# Fitting an antibody to a bacterial Mut7-C domain protein

The site on this bacterial ubiquitin Mut7-C domain-containing protein poses a mixed chemical problem. Basic and acidic side chains share the surface with hydrophobic ones and a glycine-rich tail, so a binder has to pair charges and cover nonpolar surface at once. The binder here is an antibody Fv, with residues numbered sequentially along each chain. Every structure and binding effect described is computed, and none is measured.

Target: MRVQVRLHASLRKYLPPDALDDTVVVELKPGATVADAIAALRIPPNHAKIAVVDGKQSDLEAPLEEGQQLSLFPPLAGGC

Starting design: VH: EVQLVESGGGLVQPGGSLRLSCAASGFTISDDYMHWVRQAPGKGLEWVASIDNLKGKTYYADSVKGRFTISADTSKNTAYLQMNSLRAEDTAVYYCARGEDPDILSYWGQGTLVTVSS VL: DIQMTQSPSSLSASVGDRVTITCRASQSSNLLVAWYQQKPGKAPKLLIYSNSIPYSGVPSRFSGSRSGTDFTLTISSLQPEDFATYYCQQSQNNLVTFGQGTKVEIK

At the start, heavy Asp31, Tyr33, Asp52 and Leu54 surround the target's Arg12, while CDR-H3 reaches its His8, Ala9, Phe73 and Leu76. The light chain meets the target's Gln57, Gln69 and Leu76. Each round modifies the running best, and binder residues are always marked heavy or light.

## Round 1: heavy D103E and light S50M

Heavy D103E with light S50M leaves predicted binding about unchanged. In CDR-H3, the longer glutamate turns a faint contact with the target's Arg6 into a salt bridge. In CDR-L2, methionine rests against Val52 and Phe73, which serine only grazes. These contacts look favorable and do not explain the flat result. The starting design stays.

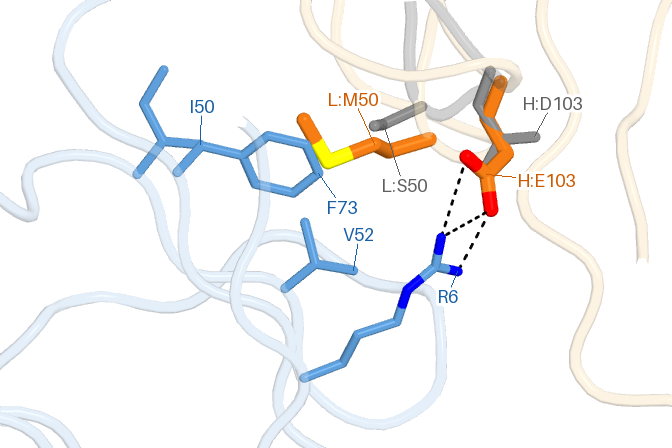
Light S50M and heavy D103E near the target's Arg6, Val52 and Phe73, with old side chains gray, new ones orange and target residues blue. Dashes in these pictures mark polar contacts in a single prediction; the text counts only contacts that most of the models share.

## Round 2: heavy P102A and light N93S

The variant with heavy P102A and light N93S shows no real change in computed affinity. Alanine gives up proline's marginal contact with the target's Arg6, and neither residue at light 93, in CDR-L3, holds a lasting contact. Light Tyr49 gains Phe73 and light Ile53 gains Val52, but neither change is kept.

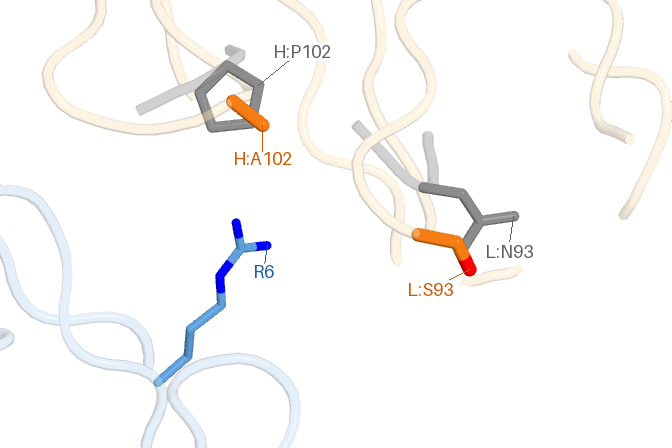
Heavy P102A and light N93S, shown with the target's Arg6.

## Round 3: heavy D32Y and light I53Q

With heavy D32Y and light I53Q, predicted binding worsens, and the complex cannot be modelled reliably. Beforehand, heavy Asp32 in CDR-H1 skims the target's Arg12 and light Ile53 in CDR-L2 leans on Gln57. Losing either a charge near arginine or a nonpolar contact could be responsible.

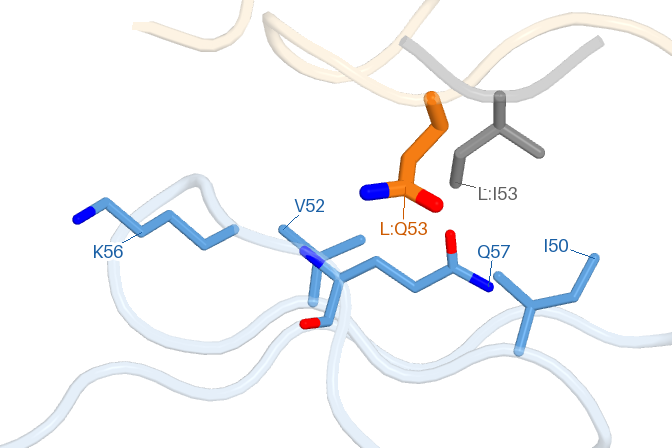
Light I53Q beside the target's Ile50, Val52, Lys56 and Gln57.

## Round 4: heavy Y107T and light S50D

Modelling places heavy Y107T with light S50D below the running best, with no trustworthy bound structure. Heavy Tyr107, at the end of CDR-H3, only brushes the target's Gly78 and Gly79. Light Ser50 borders Val52 and Phe73, where a carboxylate may be costly to strip of water, though the pair's effects cannot be separated.

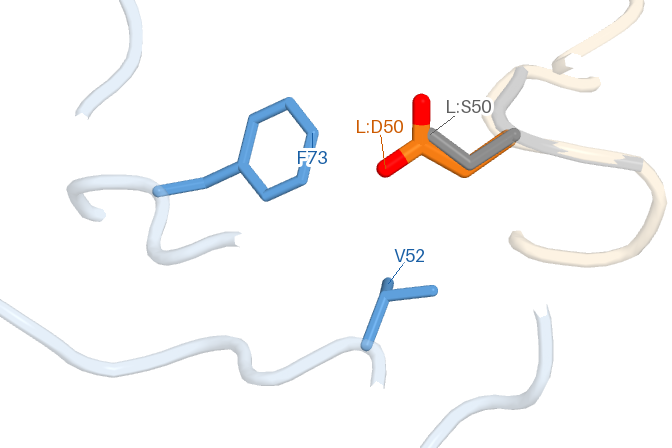
Light S50D laid onto the earlier design's pose, near the target's Val52 and Phe73.

## Round 5: heavy D103E and light Y49K

Heavy D103E with light Y49K is predicted to weaken binding, and the variant's placement is uncertain. Light Tyr49, a framework residue, ordinarily lies against the target's Leu76. Since the glutamate near Arg6 is tolerated in round 1, suspicion falls on lysine, which puts a charge where an aromatic ring covers hydrophobic surface.

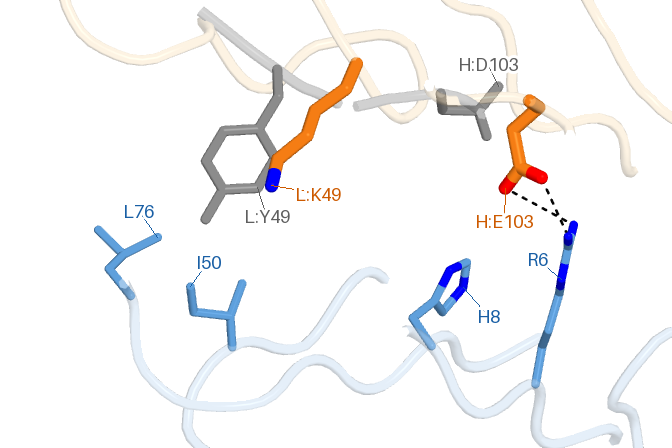
Heavy D103E and light Y49K with the target's Arg6, His8, Ile50 and Leu76.

## Round 6: light Y55D

Light Y55D alone brings a loss in computed affinity and yields no dependable model of the complex. The original CDR-L2 tyrosine has only a glancing contact with the target's Leu76, which hardly explains the loss. A short acidic side chain may be poorly suited to this nonpolar edge.

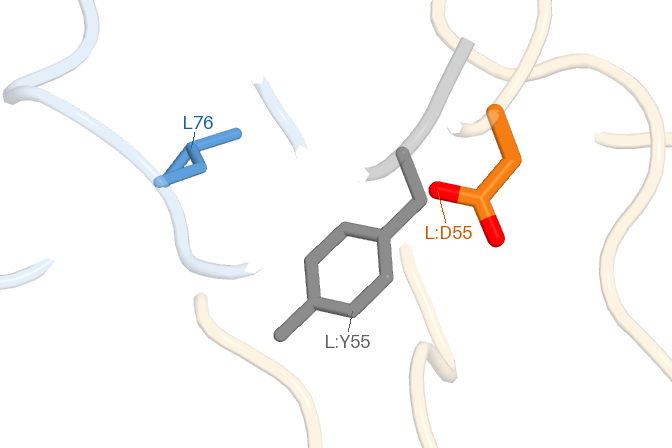
Light Y55D next to the target's Leu76.

## Round 7: light Y49F and Y55K

With light Y49F and Y55K, predicted binding holds steady. Phenylalanine keeps the contact with the target's Leu76, suggesting that light 49 can do without its hydroxyl. Light Lys55 makes no lasting contact, so round 6 may reflect a problem with aspartate more than a need for tyrosine. The starting design remains the running best.

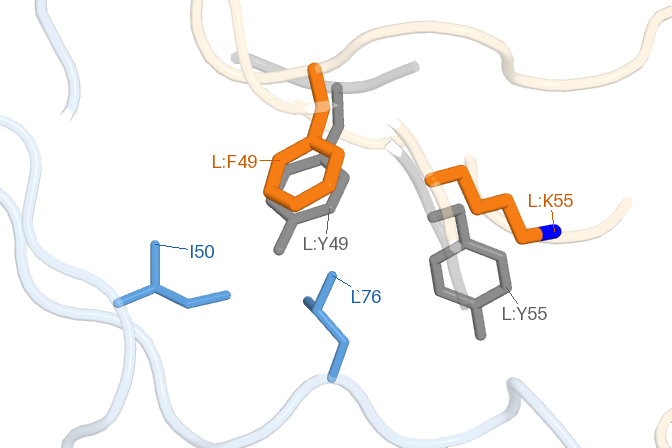
Light Y49F and Y55K with the target's Ile50 and Leu76.

## Round 8: heavy Y33S and light N93R

Modelling places heavy Y33S with light N93R far above the running best. In CDR-H1, serine gives up most of tyrosine's contact with the target's Arg12. Arginine at light 93 forms a salt bridge with Asp21, where asparagine has no partner.

Elsewhere, heavy Asp31 gains a salt bridge with the target's Lys13, heavy Leu54 packs against that lysine, and heavy Glu100 hydrogen-bonds to the Ala77 backbone. Removing the ring may let the loops settle differently, but this round cannot divide the credit. Both changes carry forward.

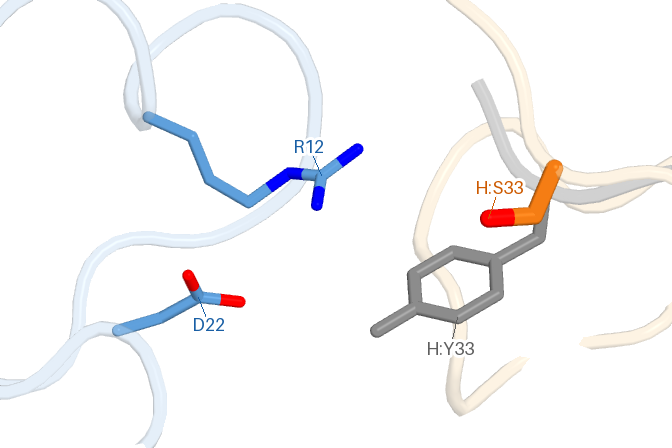
Heavy Y33S near the target's Arg12 and Asp22.

## Round 9: heavy S33Y and L54F

Heavy S33Y with L54F greatly weakens predicted binding. The restored tyrosine again lies against the target's Arg12, while phenylalanine in CDR-H2 keeps Arg12 but loses leucine's contact with Lys13. Heavy Asp31 also loses its bridge to Lys13, and heavy Glu100 and Asp101 lose hydrogen bonds to the Ala77 and Ala9 backbones. Added bulk around Arg12 may displace its neighbors.

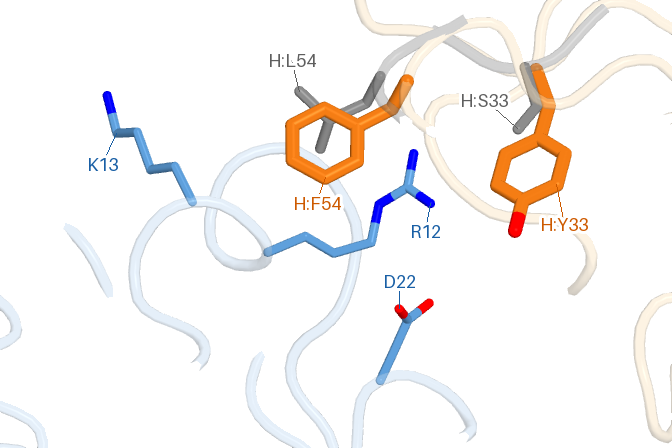
Heavy L54F and S33Y with the target's Arg12, Lys13 and Asp22.

## Round 10: light S50K

Light S50K produces a large loss in computed affinity, with no reliable bound arrangement. In the running best, light Ser50 now sits against the target's Phe73. Methionine is tolerated here in round 1, whereas both charged replacements appear in weaker designs, so charge is a likelier problem than length.

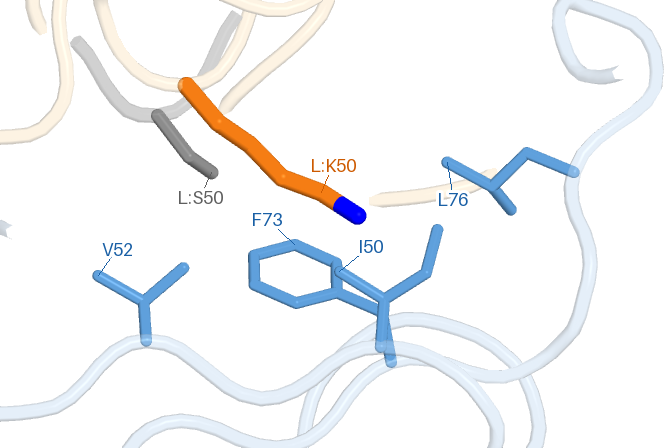
Light S50K facing the target's Ile50, Val52, Phe73 and Leu76.

## Round 11: heavy D103I and light S52K

With heavy D103I and light S52K, predicted binding worsens sharply. Heavy Asp103 by now forms a salt bridge with the target's Arg6, and isoleucine trades it for a faint touch on Phe73. Light 52, in CDR-L2, merely shifts from grazing Gln57 to grazing Gly55. The lost charge pair is the more plausible cause.

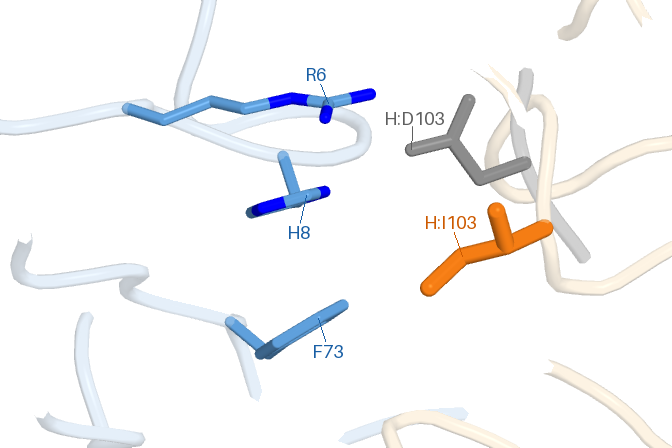
Heavy D103I near the target's Arg6, His8 and Phe73.

## Round 12: heavy Y107E and light S56H

Modelling places heavy Y107E with light S56H above the running best. Glutamate settles against the target's Gly78, which tyrosine only skims. Histidine in CDR-L2 lightly touches Gly79 and Cys80, where serine brushes Gly78. A closer fit to the tail may explain the gain, though neither change is tested alone. Both are kept.

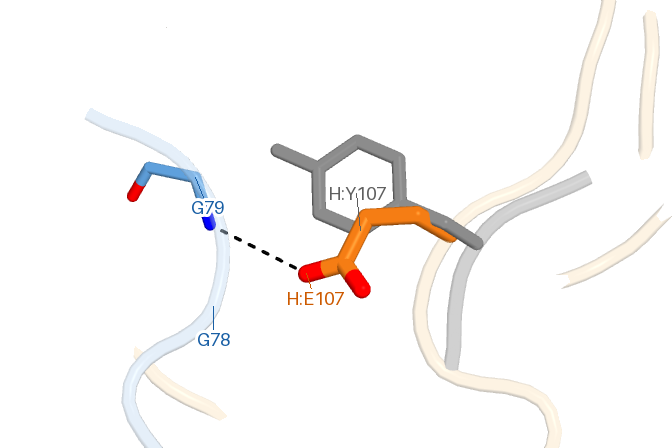
Heavy Y107E beside the target's Gly78 and Gly79.

## Round 13: heavy E100I and light N51L

Heavy E100I with light N51L is predicted to weaken binding greatly, leaving the complex poorly defined. Beforehand, heavy Glu100 lies against the target's Leu76 and Ala77 and hydrogen-bonds to the backbone of Ala77 and Gly78. Light Asn51, in CDR-L2, bonds to the Gly55 backbone. Hydrocarbon side chains cannot form hydrogen bonds, so either replacement may leave backbone groups unsatisfied.

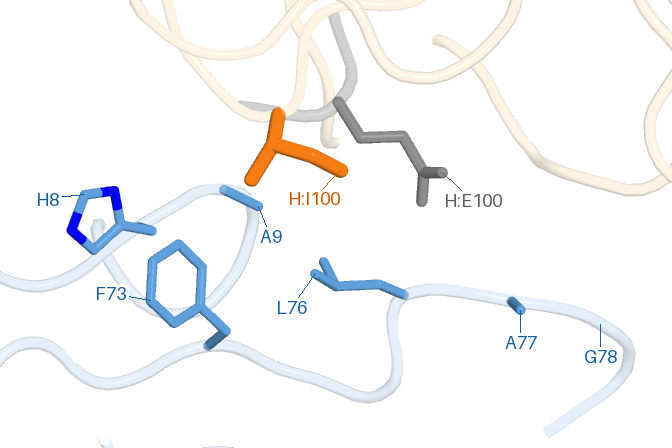
Heavy E100I among the target's His8, Ala9, Phe73, Leu76, Ala77 and Gly78.

## Round 14: heavy S33Y

Heavy S33Y on its own causes a large loss in computed affinity. Serine has no lasting target contact, whereas tyrosine both packs against the target's Arg12 and hydrogen-bonds to it. However, heavy Asp101 loses its packing and backbone hydrogen bond at Ala9, and heavy Pro102 loses Arg12. The ring seems to gain its contacts at the expense of CDR-H3, which supports a real role for Y33S in round 8.

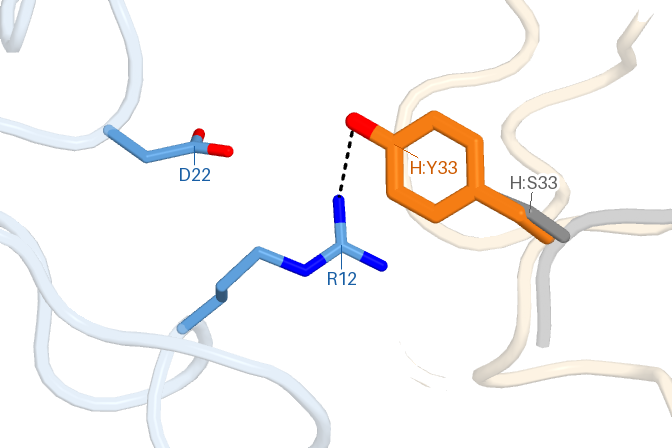
Heavy S33Y with the target's Arg12 and Asp22.

## Round 15: light Y49W

With light Y49W, predicted binding improves. Tyrosine rests on the target's Leu76, while the broader indole spans Ile50, Phe73 and Leu76. Heavy Ile104 and light Ser50 lose their packing on Phe73, but light Asn30 gains a hydrogen bond to the Gly55 backbone and light Tyr55 reaches Gly78. One large ring apparently covers this hydrophobic patch better than several smaller side chains. The change carries forward.

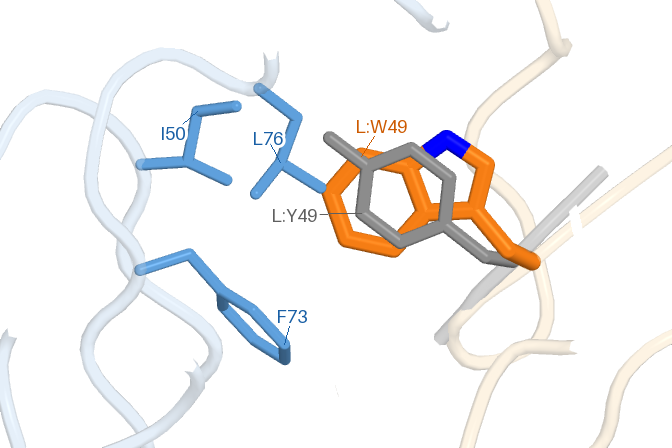
Light Y49W against the target's Ile50, Phe73 and Leu76.

## Round 16: heavy L54W and I104K

Modelling places heavy L54W with I104K far below the running best and gives no convincing bound structure. Heavy Leu54 normally lies against the target's Arg12 and Lys13, where tryptophan may be too bulky. Lysine at heavy 104 brings charge to a position that grazes Phe73 and Leu76. Either could account for the loss.

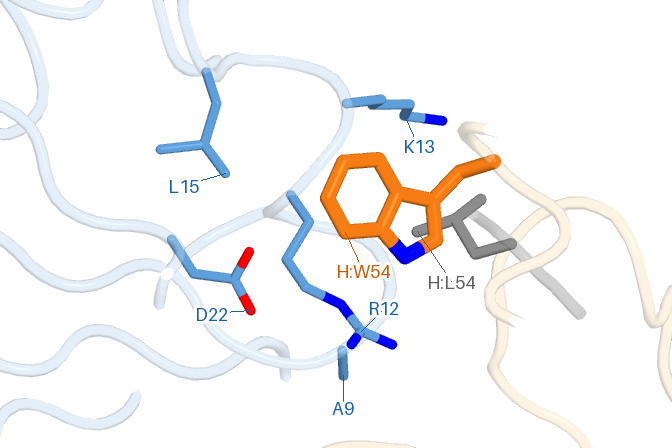
Heavy L54W near the target's Ala9, Arg12, Lys13, Leu15 and Asp22.

## Round 17: heavy D103K and light R93P

Heavy D103K with light R93P greatly weakens predicted binding. Lysine packs against the target's Arg6 and His8 but replaces the Arg6 salt bridge with neighboring positive charges. Proline still touches Asp21, as arginine does at this stage. Heavy Asp31 loses its Lys13 bridge, and light Asn30 loses Asp54 and Gly55. Repulsion is a likely contributor, though proline may also reshape CDR-L3.

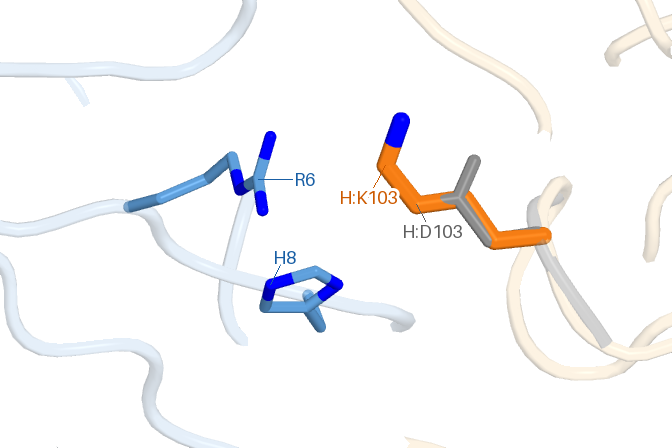
Heavy D103K beside the target's Arg6 and His8.

## Round 18: heavy D52R and light I53L

The variant with heavy D52R and light I53L shows a large loss in computed affinity. Leucine preserves isoleucine's contact with the target's Gln57. In CDR-H2, arginine replaces aspartate's salt bridge to Arg12 with a like-charge encounter. It pairs with Asp22, but heavy Lys55 loses that same partner, and heavy Asp31 and Leu54 lose Lys13. The charge reversal is the likelier cause.

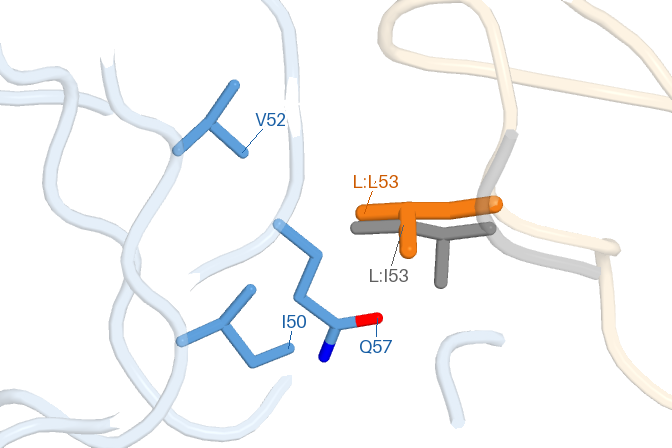
Light I53L with the target's Ile50, Val52 and Gln57.

## The resulting design

The best design overall comes from round 15 and carries heavy Y33S and Y107E with light Y49W, S56H and N93R. It is predicted to bind far better than the start, and its modelled interface is confident.

Final design: VH: EVQLVESGGGLVQPGGSLRLSCAASGFTISDDSMHWVRQAPGKGLEWVASIDNLKGKTYYADSVKGRFTISADTSKNTAYLQMNSLRAEDTAVYYCARGEDPDILSEWGQGTLVTVSS VL: DIQMTQSPSSLSASVGDRVTITCRASQSSNLLVAWYQQKPGKAPKLLIWSNSIPYHGVPSRFSGSRSGTDFTLTISSLQPEDFATYYCQQSQRNLVTFGQGTKVEIK

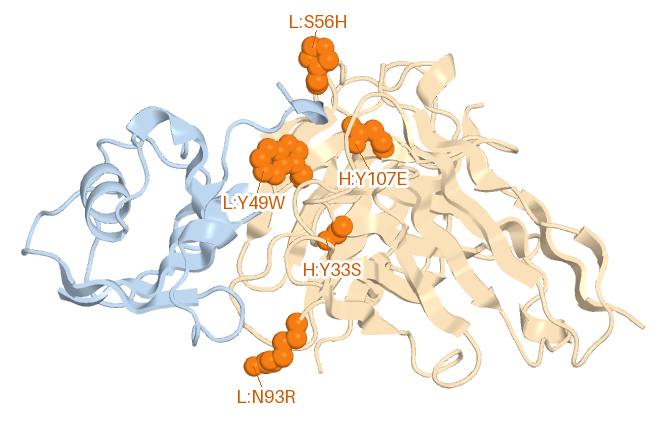
The whole final complex, with the target pale blue, the binder pale orange and side chains that differ from the start as orange spheres.

## What this target wants from a binder

The predictions favor acidic partners for the target's basic residues: heavy Asp31 for Lys13, heavy Asp52 for Arg12 and heavy Asp103 for Arg6. Heavy Lys55 and light Arg93 face the target's acidic Asp22 and Asp21. Around Arg12, the models prefer a small serine at heavy 33 and retain leucine at heavy 54.

The hydrophobic patch of Ile50, Phe73 and Leu76 favors a broad aromatic at light 49, with tryptophan the best tried. Polar residues bond to the target's backbone: heavy Glu100 at Ala77, heavy Asp101 at Ala9, light Asn30 and Asn51 at Gly55, and light Arg66 at Asp54. Heavy Glu107 and light His56 are favored together near the tail.

The predictions argue against tyrosine at heavy 33, lysine at light 50 and aspartate at light 55. Evidence from paired changes also discourages other charges against the hydrophobic patch, positive residues facing Arg6 or Arg12, rings at heavy 54, and nonpolar replacements for the backbone-bonding residues. A new contact is best judged together with what its neighbors lose.